# Side-chain swaps in a nanobody against a bacterial response regulator receiver domain

The nanobody covers a largely hydrophobic helical face, edged with acidic residues, and a neighbouring loop that leads into another helix. This surface belongs to a bacterial response regulator receiver domain-containing protein. All structures and outcomes described here are computed predictions that have not been verified by measurement.

Target sequence: MASVLVVDDEFGITEVLDALLTDAGHHVRRAINGRQALELVHEQRPDLILLDMMMPIMDGPTTLKAIRSDPQSASTPVILMSSLPPDKVVKMVDQAFESILTKPFRAKDAIEAINTALTGSA

Starting nanobody sequence: EVQLVESGGGLVQPGGSLTLSCAASGFITSDSGMAWYRQAPGKKRELVAGIFLDGGTVYMDSVKGRFTISRDNAKNSVYLQMNSLRAEDTAVYYCAALGLENTSGTYWGQGTLVTVSS

Numbering is sequential along each chain, and residues are the nanobody's unless labelled as the target's. At the start, framework residues Tyr37, Arg45 and Trp108 surround target Phe11. Leu47, Phe52, Val58 and Leu98 cover the target helix from Glu15 to Leu20, while Leu53 and Asp54 meet the target segment from Pro104 to Lys108. Each candidate is built on, and compared with, the best design so far, called the current lead.

## Candidate 1: L53I+N102I

With L53I+N102I, the complex is predicted to be about as stable as before. In CDR2, Ile53 lies against target Pro104, Phe105 and Arg106, just as its isomer leucine does. In CDR3, Ile102 gives up only the marginal contact of Asn102 with target Ser83 and Leu84. The starting design remains the current lead.

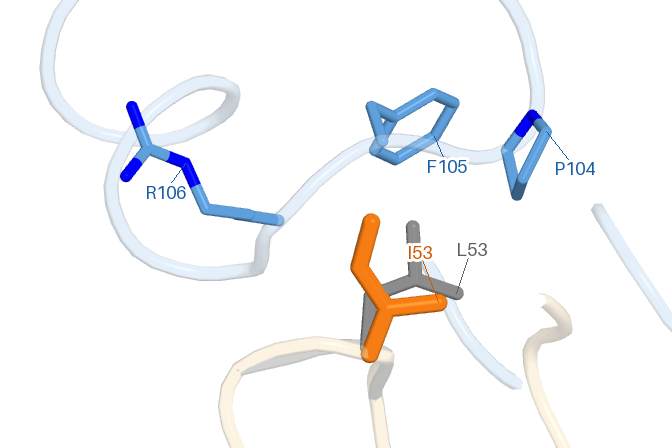
L53I is shown with the old side chain in gray, the new one in orange, and target Pro104, Phe105 and Arg106 in blue. Throughout, dashed lines are the polar contacts of just the one model drawn; some don't hold up in repeat predictions, and the text doesn't count them.

## Candidate 2: G33Y+V58W

Turning to G33Y+V58W, the pair is predicted to hurt binding severely. In the current lead, Gly33 of CDR1 grazes target Pro104, and Val58 of CDR2 rests on target Ala19 and Leu20. The variant cannot be placed reliably on the target. Crowding by either aromatic ring is plausible, and neither swap is kept.

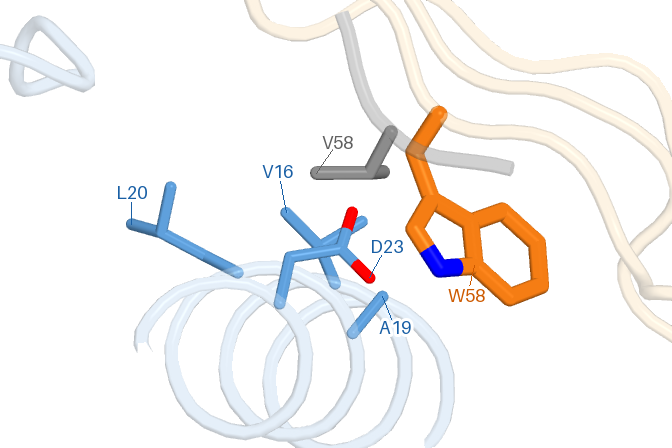
V58W is shown beside target Val16, Ala19, Leu20 and Asp23.

## Candidate 3: G56I

The predicted consequence of G56I is strengthened binding. Gly56 in CDR2 hardly reaches target Ala107, whereas isoleucine settles against it. The gain probably comes from burying nonpolar surface where glycine has no side chain to offer. This candidate becomes the current lead.

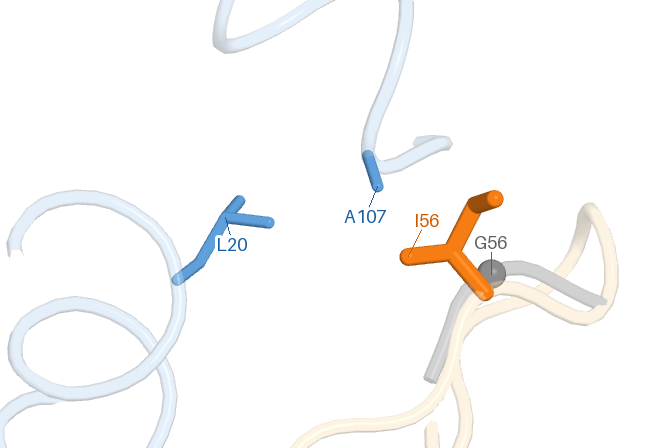
G56I is shown with target Leu20 and Ala107.

## Candidate 4: D31W+G99I

The modelled grip of the D31W+G99I variant is far looser than before. Trp31 in CDR1 only brushes target Pro104, as aspartate does. Gly99 in CDR3 skims target Ile13, Lys103 and Pro104, but Ile99 finds no lasting partner. Leu100 instead meets target Ile13 and Lys103, suggesting a rearranged loop, and Leu53 loses target Arg106. The two effects cannot be separated, and the pair is dropped.

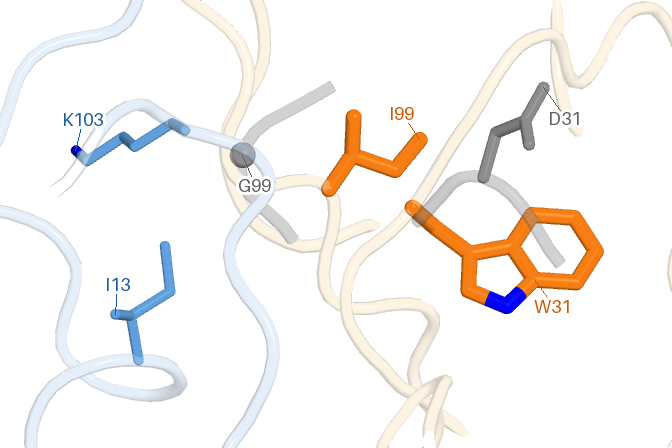
G99I and D31W are shown with target Ile13 and Lys103.

## Candidate 5: V58L

Relative to the current lead, V58L greatly reduces predicted binding. Leucine keeps valine's contacts with target Ala19 and Leu20, and Leu98 gains one with target Gly12, so the contacts do not explain the loss. The longer side chain may fit less comfortably against the helix. Val58 stays.

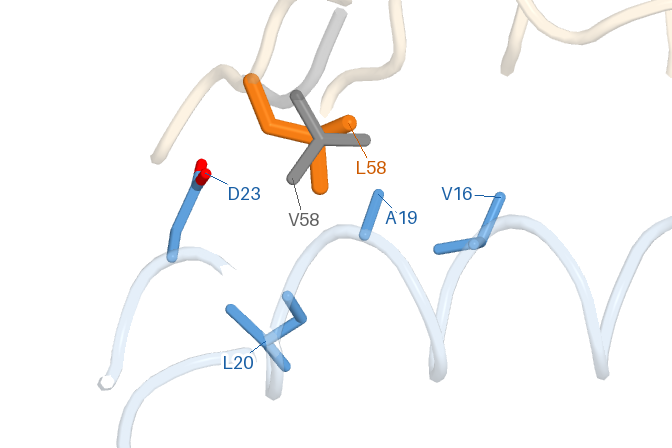
V58L is shown against target Val16, Ala19, Leu20 and Asp23.

## Candidate 6: S32A+G99M

If the nanobody acquires S32A+G99M, the complex is expected to be more stable. Met99 lies against target Ile13, Lys103, Pro104 and Phe105, a patch that glycine scarcely reaches. Ala32 in CDR1 loses serine's faint contact with target Pro104, and Leu53 loses target Arg106. The flexible, nonpolar methionine plausibly suits this patch, although neither swap is tested alone. Both join G56I in the current lead.

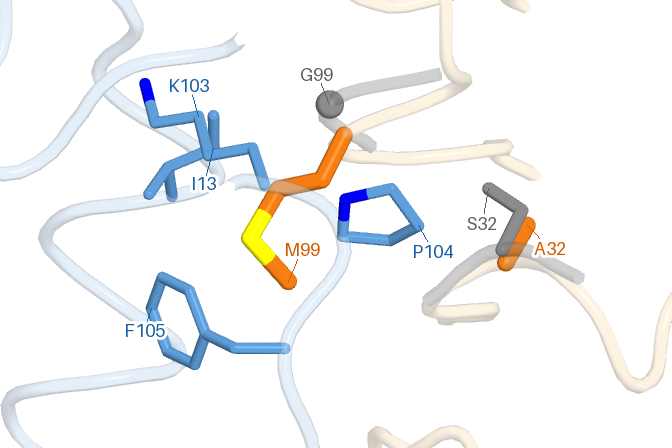
G99M and S32A are shown with target Ile13, Lys103, Pro104 and Phe105.

## Candidate 7: F52W+L98I

As for F52W+L98I, it hurts computed binding. Trp52 in CDR2 retains phenylalanine's contacts with target Val16, Leu17, Leu20 and Ala107 and adds target Phe105 and Arg106. Ile98 in CDR3 keeps target Ile13 and Val16 and adds target Gly12. Thr106 gains a backbone hydrogen bond to target Glu10, but Arg45 leaves target Phe11. Broader contact need not mean better fit, and the current lead stands.

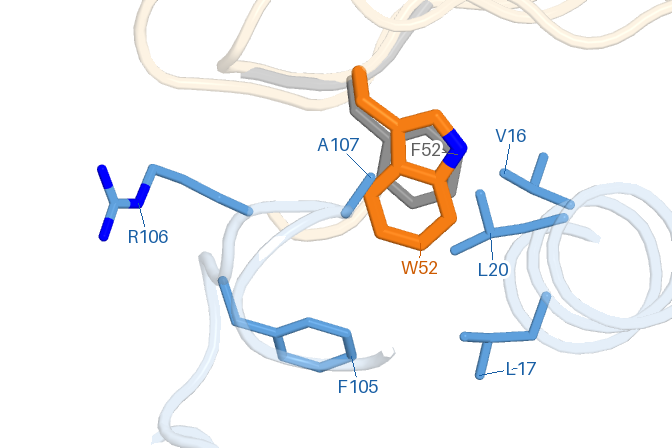
F52W is shown among target Val16, Leu17, Leu20, Phe105, Arg106 and Ala107.

## Candidate 8: L98T+M99D

The computed consequence of L98T+M99D is greatly weakened binding. Leu98 covers target Ile13 and Val16, whereas Thr98 merely grazes the former. Asp99 keeps target Lys103 and Pro104 but loses methionine's hold on target Ile13 and Phe105. Shorter, polar side chains probably leave this hydrophobic surface poorly covered. Neither is carried forward.

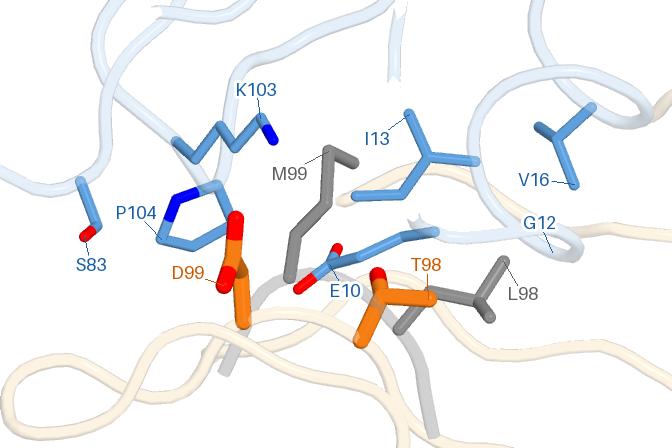
M99D and L98T are shown with target residues including Ile13, Val16, Lys103 and Pro104.

## Candidate 9: M34S+E101S

The predicted grip of the M34S+E101S variant is essentially no tighter or looser than before. Position 34 in CDR1 has no persistent target contact with either side chain. In CDR3, Ser101 trades glutamate's glancing contact with target Pro104 for one with target Ser83. Leu98 loses target Ile13 without an evident net cost. The current lead is unchanged.

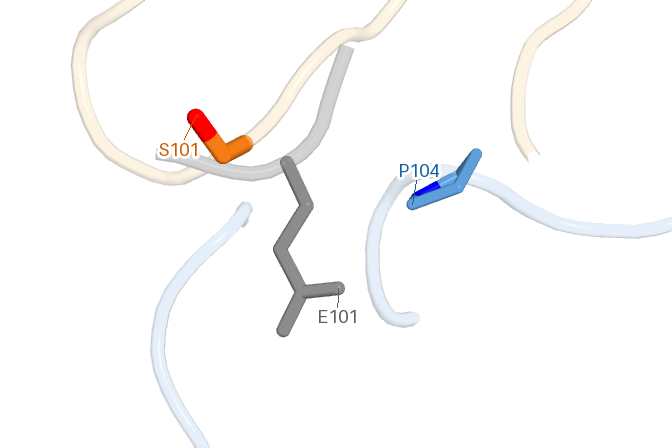
E101S is shown near target Pro104.

## Candidate 10: A35V+L98T

Compared with the current lead, A35V+L98T reduces modelled binding. Position 35 in CDR1 stays at the fringe of target Val16. Thr98 exchanges leucine's packing against target Ile13 and Val16 for a hydrogen bond to target Glu10. Tyr37 leaves target Gly12 and bonds to target Glu15, which loses its hydrogen bond with the Leu47 backbone. The new polar contacts apparently fail to repay these losses, and the pair is set aside.

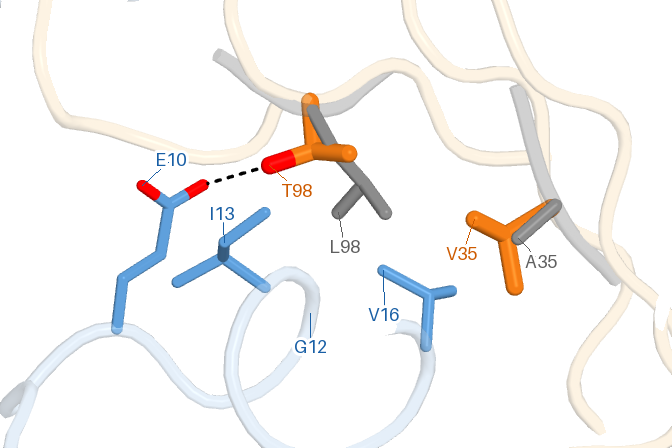
L98T and A35V are shown with target Glu10, Gly12, Ile13 and Val16.

## Candidate 11: D31Y+M99L

With D31Y+M99L, the complex is predicted to be much less stable. Tyr31, like aspartate, only skims target Pro104. Leu99 keeps target Ile13, Lys103 and Phe105 but lacks methionine's contact with target Pro104. So small a change hardly explains so large a drop, and either swap could be responsible. Neither is kept.

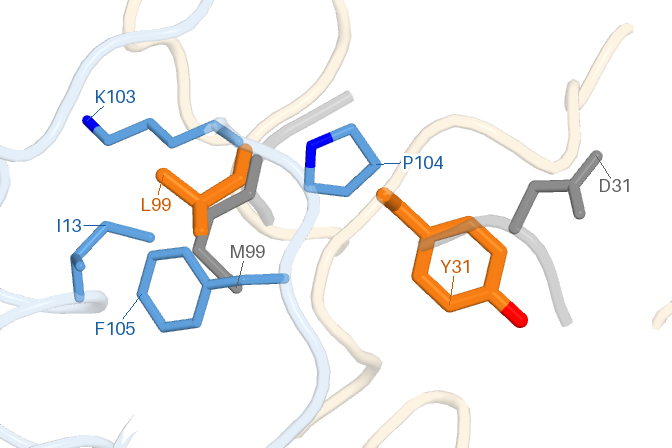
M99L and D31Y are shown with target Ile13, Lys103, Pro104 and Phe105.

## Candidate 12: M99E

Turning to M99E, the swap is expected to hurt binding. Glu99 still lies against target Ile13 and Lys103 and forms a salt bridge with the lysine. However, it loses target Pro104 and Phe105 and brings negative charge close to target Asp8 and Glu10. Repulsion and lost packing probably outweigh the salt bridge. Met99 stays.

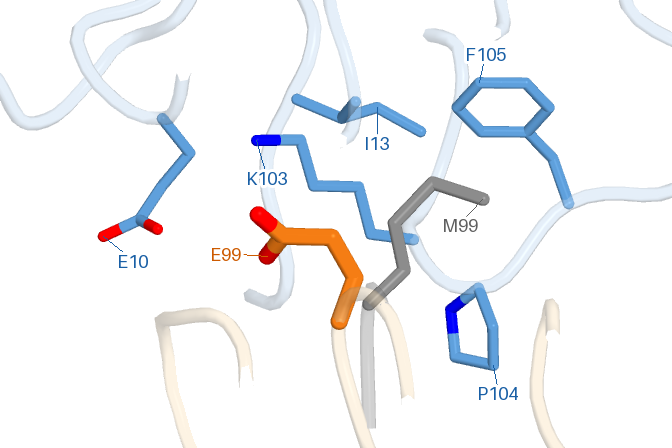
M99E is shown with target Glu10, Ile13, Lys103, Pro104 and Phe105.

## Candidate 13: V58E+E101A

The predicted consequence of V58E+E101A is sharply weakened binding. Glu58 keeps valine's contacts with target Ala19 and Leu20 but also meets the like-charged target Asp23. Ala101 brushes target Lys103 as well as Pro104. The nanobody shifts, separating Arg45 from target Phe11, Leu98 from target Ile13, and Met99 from target Lys103. Charge repulsion may contribute, though the swaps are not separated. The current lead stands.

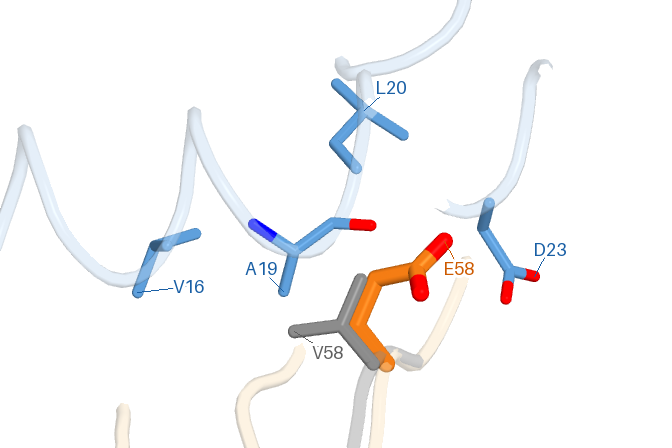
V58E is shown beside target Val16, Ala19, Leu20 and Asp23.

## Candidate 14: V58Q

The computed grip of the V58Q variant is far looser than before. No dependable bound arrangement emerges, so glutamine's contacts are unknown. Because it is neutral, charge cannot be the only difficulty at this position. A longer, polar side chain probably suits target Ala19 and Leu20 less well than valine, which is retained.

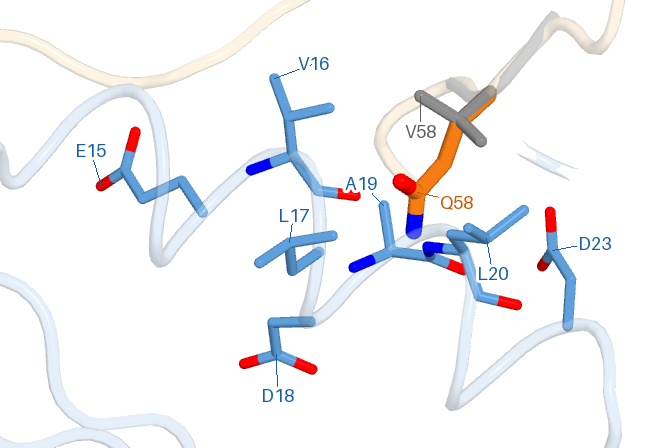
The V58Q variant is laid onto the current lead's pose, beside target Glu15 through Leu20 and Asp23.

## Candidate 15: D54Y+V58Y

Relative to the current lead, D54Y+V58Y greatly reduces predicted binding. The variant's position on the target is uncertain. In the current lead, Asp54 of CDR2 touches target Arg106 and Ala107 and hydrogen-bonds to the backbone of target Ala107 and Lys108. Tyrosine is unlikely to reproduce those bonds, and a ring replacing Val58 may crowd target Ala19 and Leu20. Either could account for the result, and both are discarded.

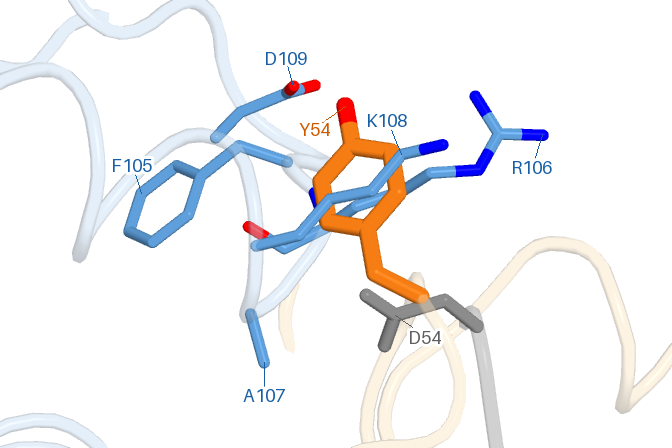
D54Y is shown with the variant laid onto the current lead's pose, beside target Phe105 through Asp109.

## Candidate 16: I28T+G33I

If the nanobody acquires I28T+G33I, the complex is expected to be more stable. Both positions lie in CDR1, and neither steadily engages the target beforehand. Thr28 remains uninvolved, while Ile33 reaches target Val16. Added hydrophobic cover is a plausible explanation, although an indirect effect of Thr28 cannot be excluded. Both swaps enter the current lead.

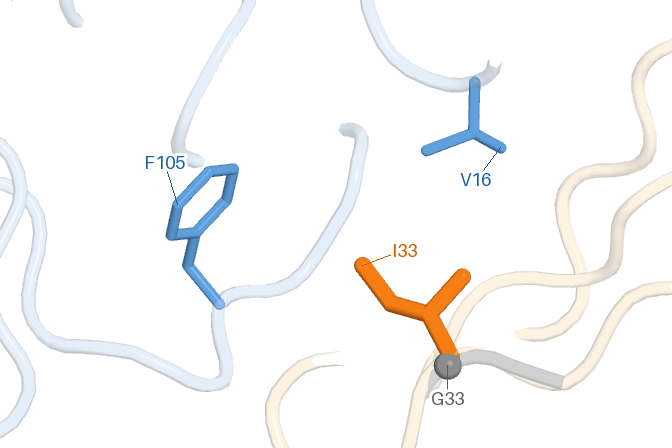
G33I is shown with target Val16 and Phe105.

## Candidate 17: V58L

As for V58L in this new background, it is predicted to hurt binding. Leu58 touches target Val16 in addition to Ala19 and Leu20, but Ile33 loses target Val16 and Phe52 loses target Leu17. The larger residue appears to gain contact at its neighbours' expense. Val58 is kept.

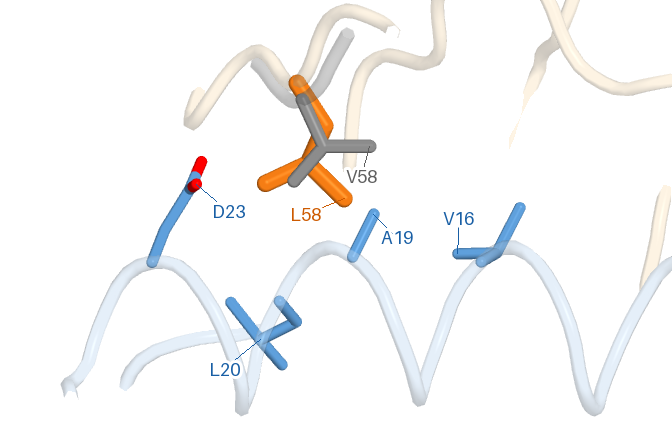
V58L is shown next to target Val16, Ala19, Leu20 and Asp23.

## Candidate 18: F52R

The modelled consequence of F52R is severely weakened binding. Phe52 sits among target Val16, Leu17, Leu20 and Ala107, whereas the arginine variant yields no trustworthy placement. A charged group is probably too costly to bury in this nonpolar site. The swap is not adopted.

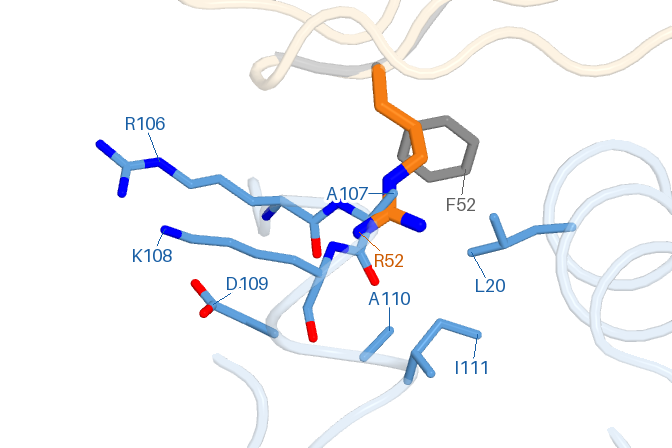
The F52R variant is laid onto the current lead's pose, near target Leu20 and Arg106 through Ile111.

## The top-ranked design: I28T+S32A+G33I+G56I+G99M

Candidate 16 is the best of the series, with predicted binding far stronger than that of the starting design.

Final nanobody sequence: EVQLVESGGGLVQPGGSLTLSCAASGFTTSDAIMAWYRQAPGKKRELVAGIFLDGITVYMDSVKGRFTISRDNAKNSVYLQMNSLRAEDTAVYYCAALMLENTSGTYWGQGTLVTVSS

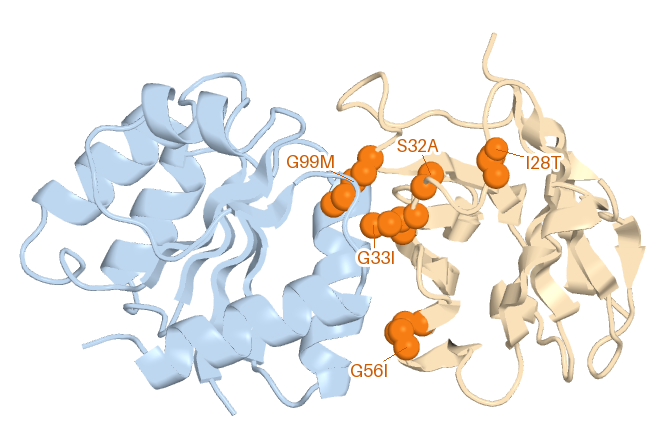
The whole final complex is shown with the target in pale blue, the nanobody in pale orange, and side chains that differ from the start as orange spheres.

## What the target wants from a binder

The predictions favor closely fitted nonpolar side chains over the target helix: phenylalanine at 52, leucine at 98, and isoleucine at 33, the last tested only alongside Thr28. At 58 they favor compact valine, since every candidate with a larger residue there ranks lower, even with leucine alone. Isoleucine at 56 covers target Ala107. At 99, a long, flexible, uncharged methionine appears best suited to span target Ile13 and the target loop from Lys103 to Phe105.

The favored design also preserves the contacts around this core. Tyr37, Arg45 and Trp108 enclose target Phe11, the Leu47 backbone bonds to target Glu15, Lys64 pairs with target Asp23, and Asp54 bonds to the target backbone at Ala107 and Lys108. Their individual contributions are not isolated. Positions 34, 53, 101 and 102 appear more tolerant, at least in the pairs L53I+N102I and M34S+E101S.

The predictions disfavor extra bulk at 58, positive charge at 52, and acidic residues near target Asp8, Glu10 or Asp23. Candidates with threonine at 98 or an aromatic residue at 31 also rank lower, though always with a second swap present. Overall, the predictions favor filling vacant hydrophobic space without displacing neighbours that already fit.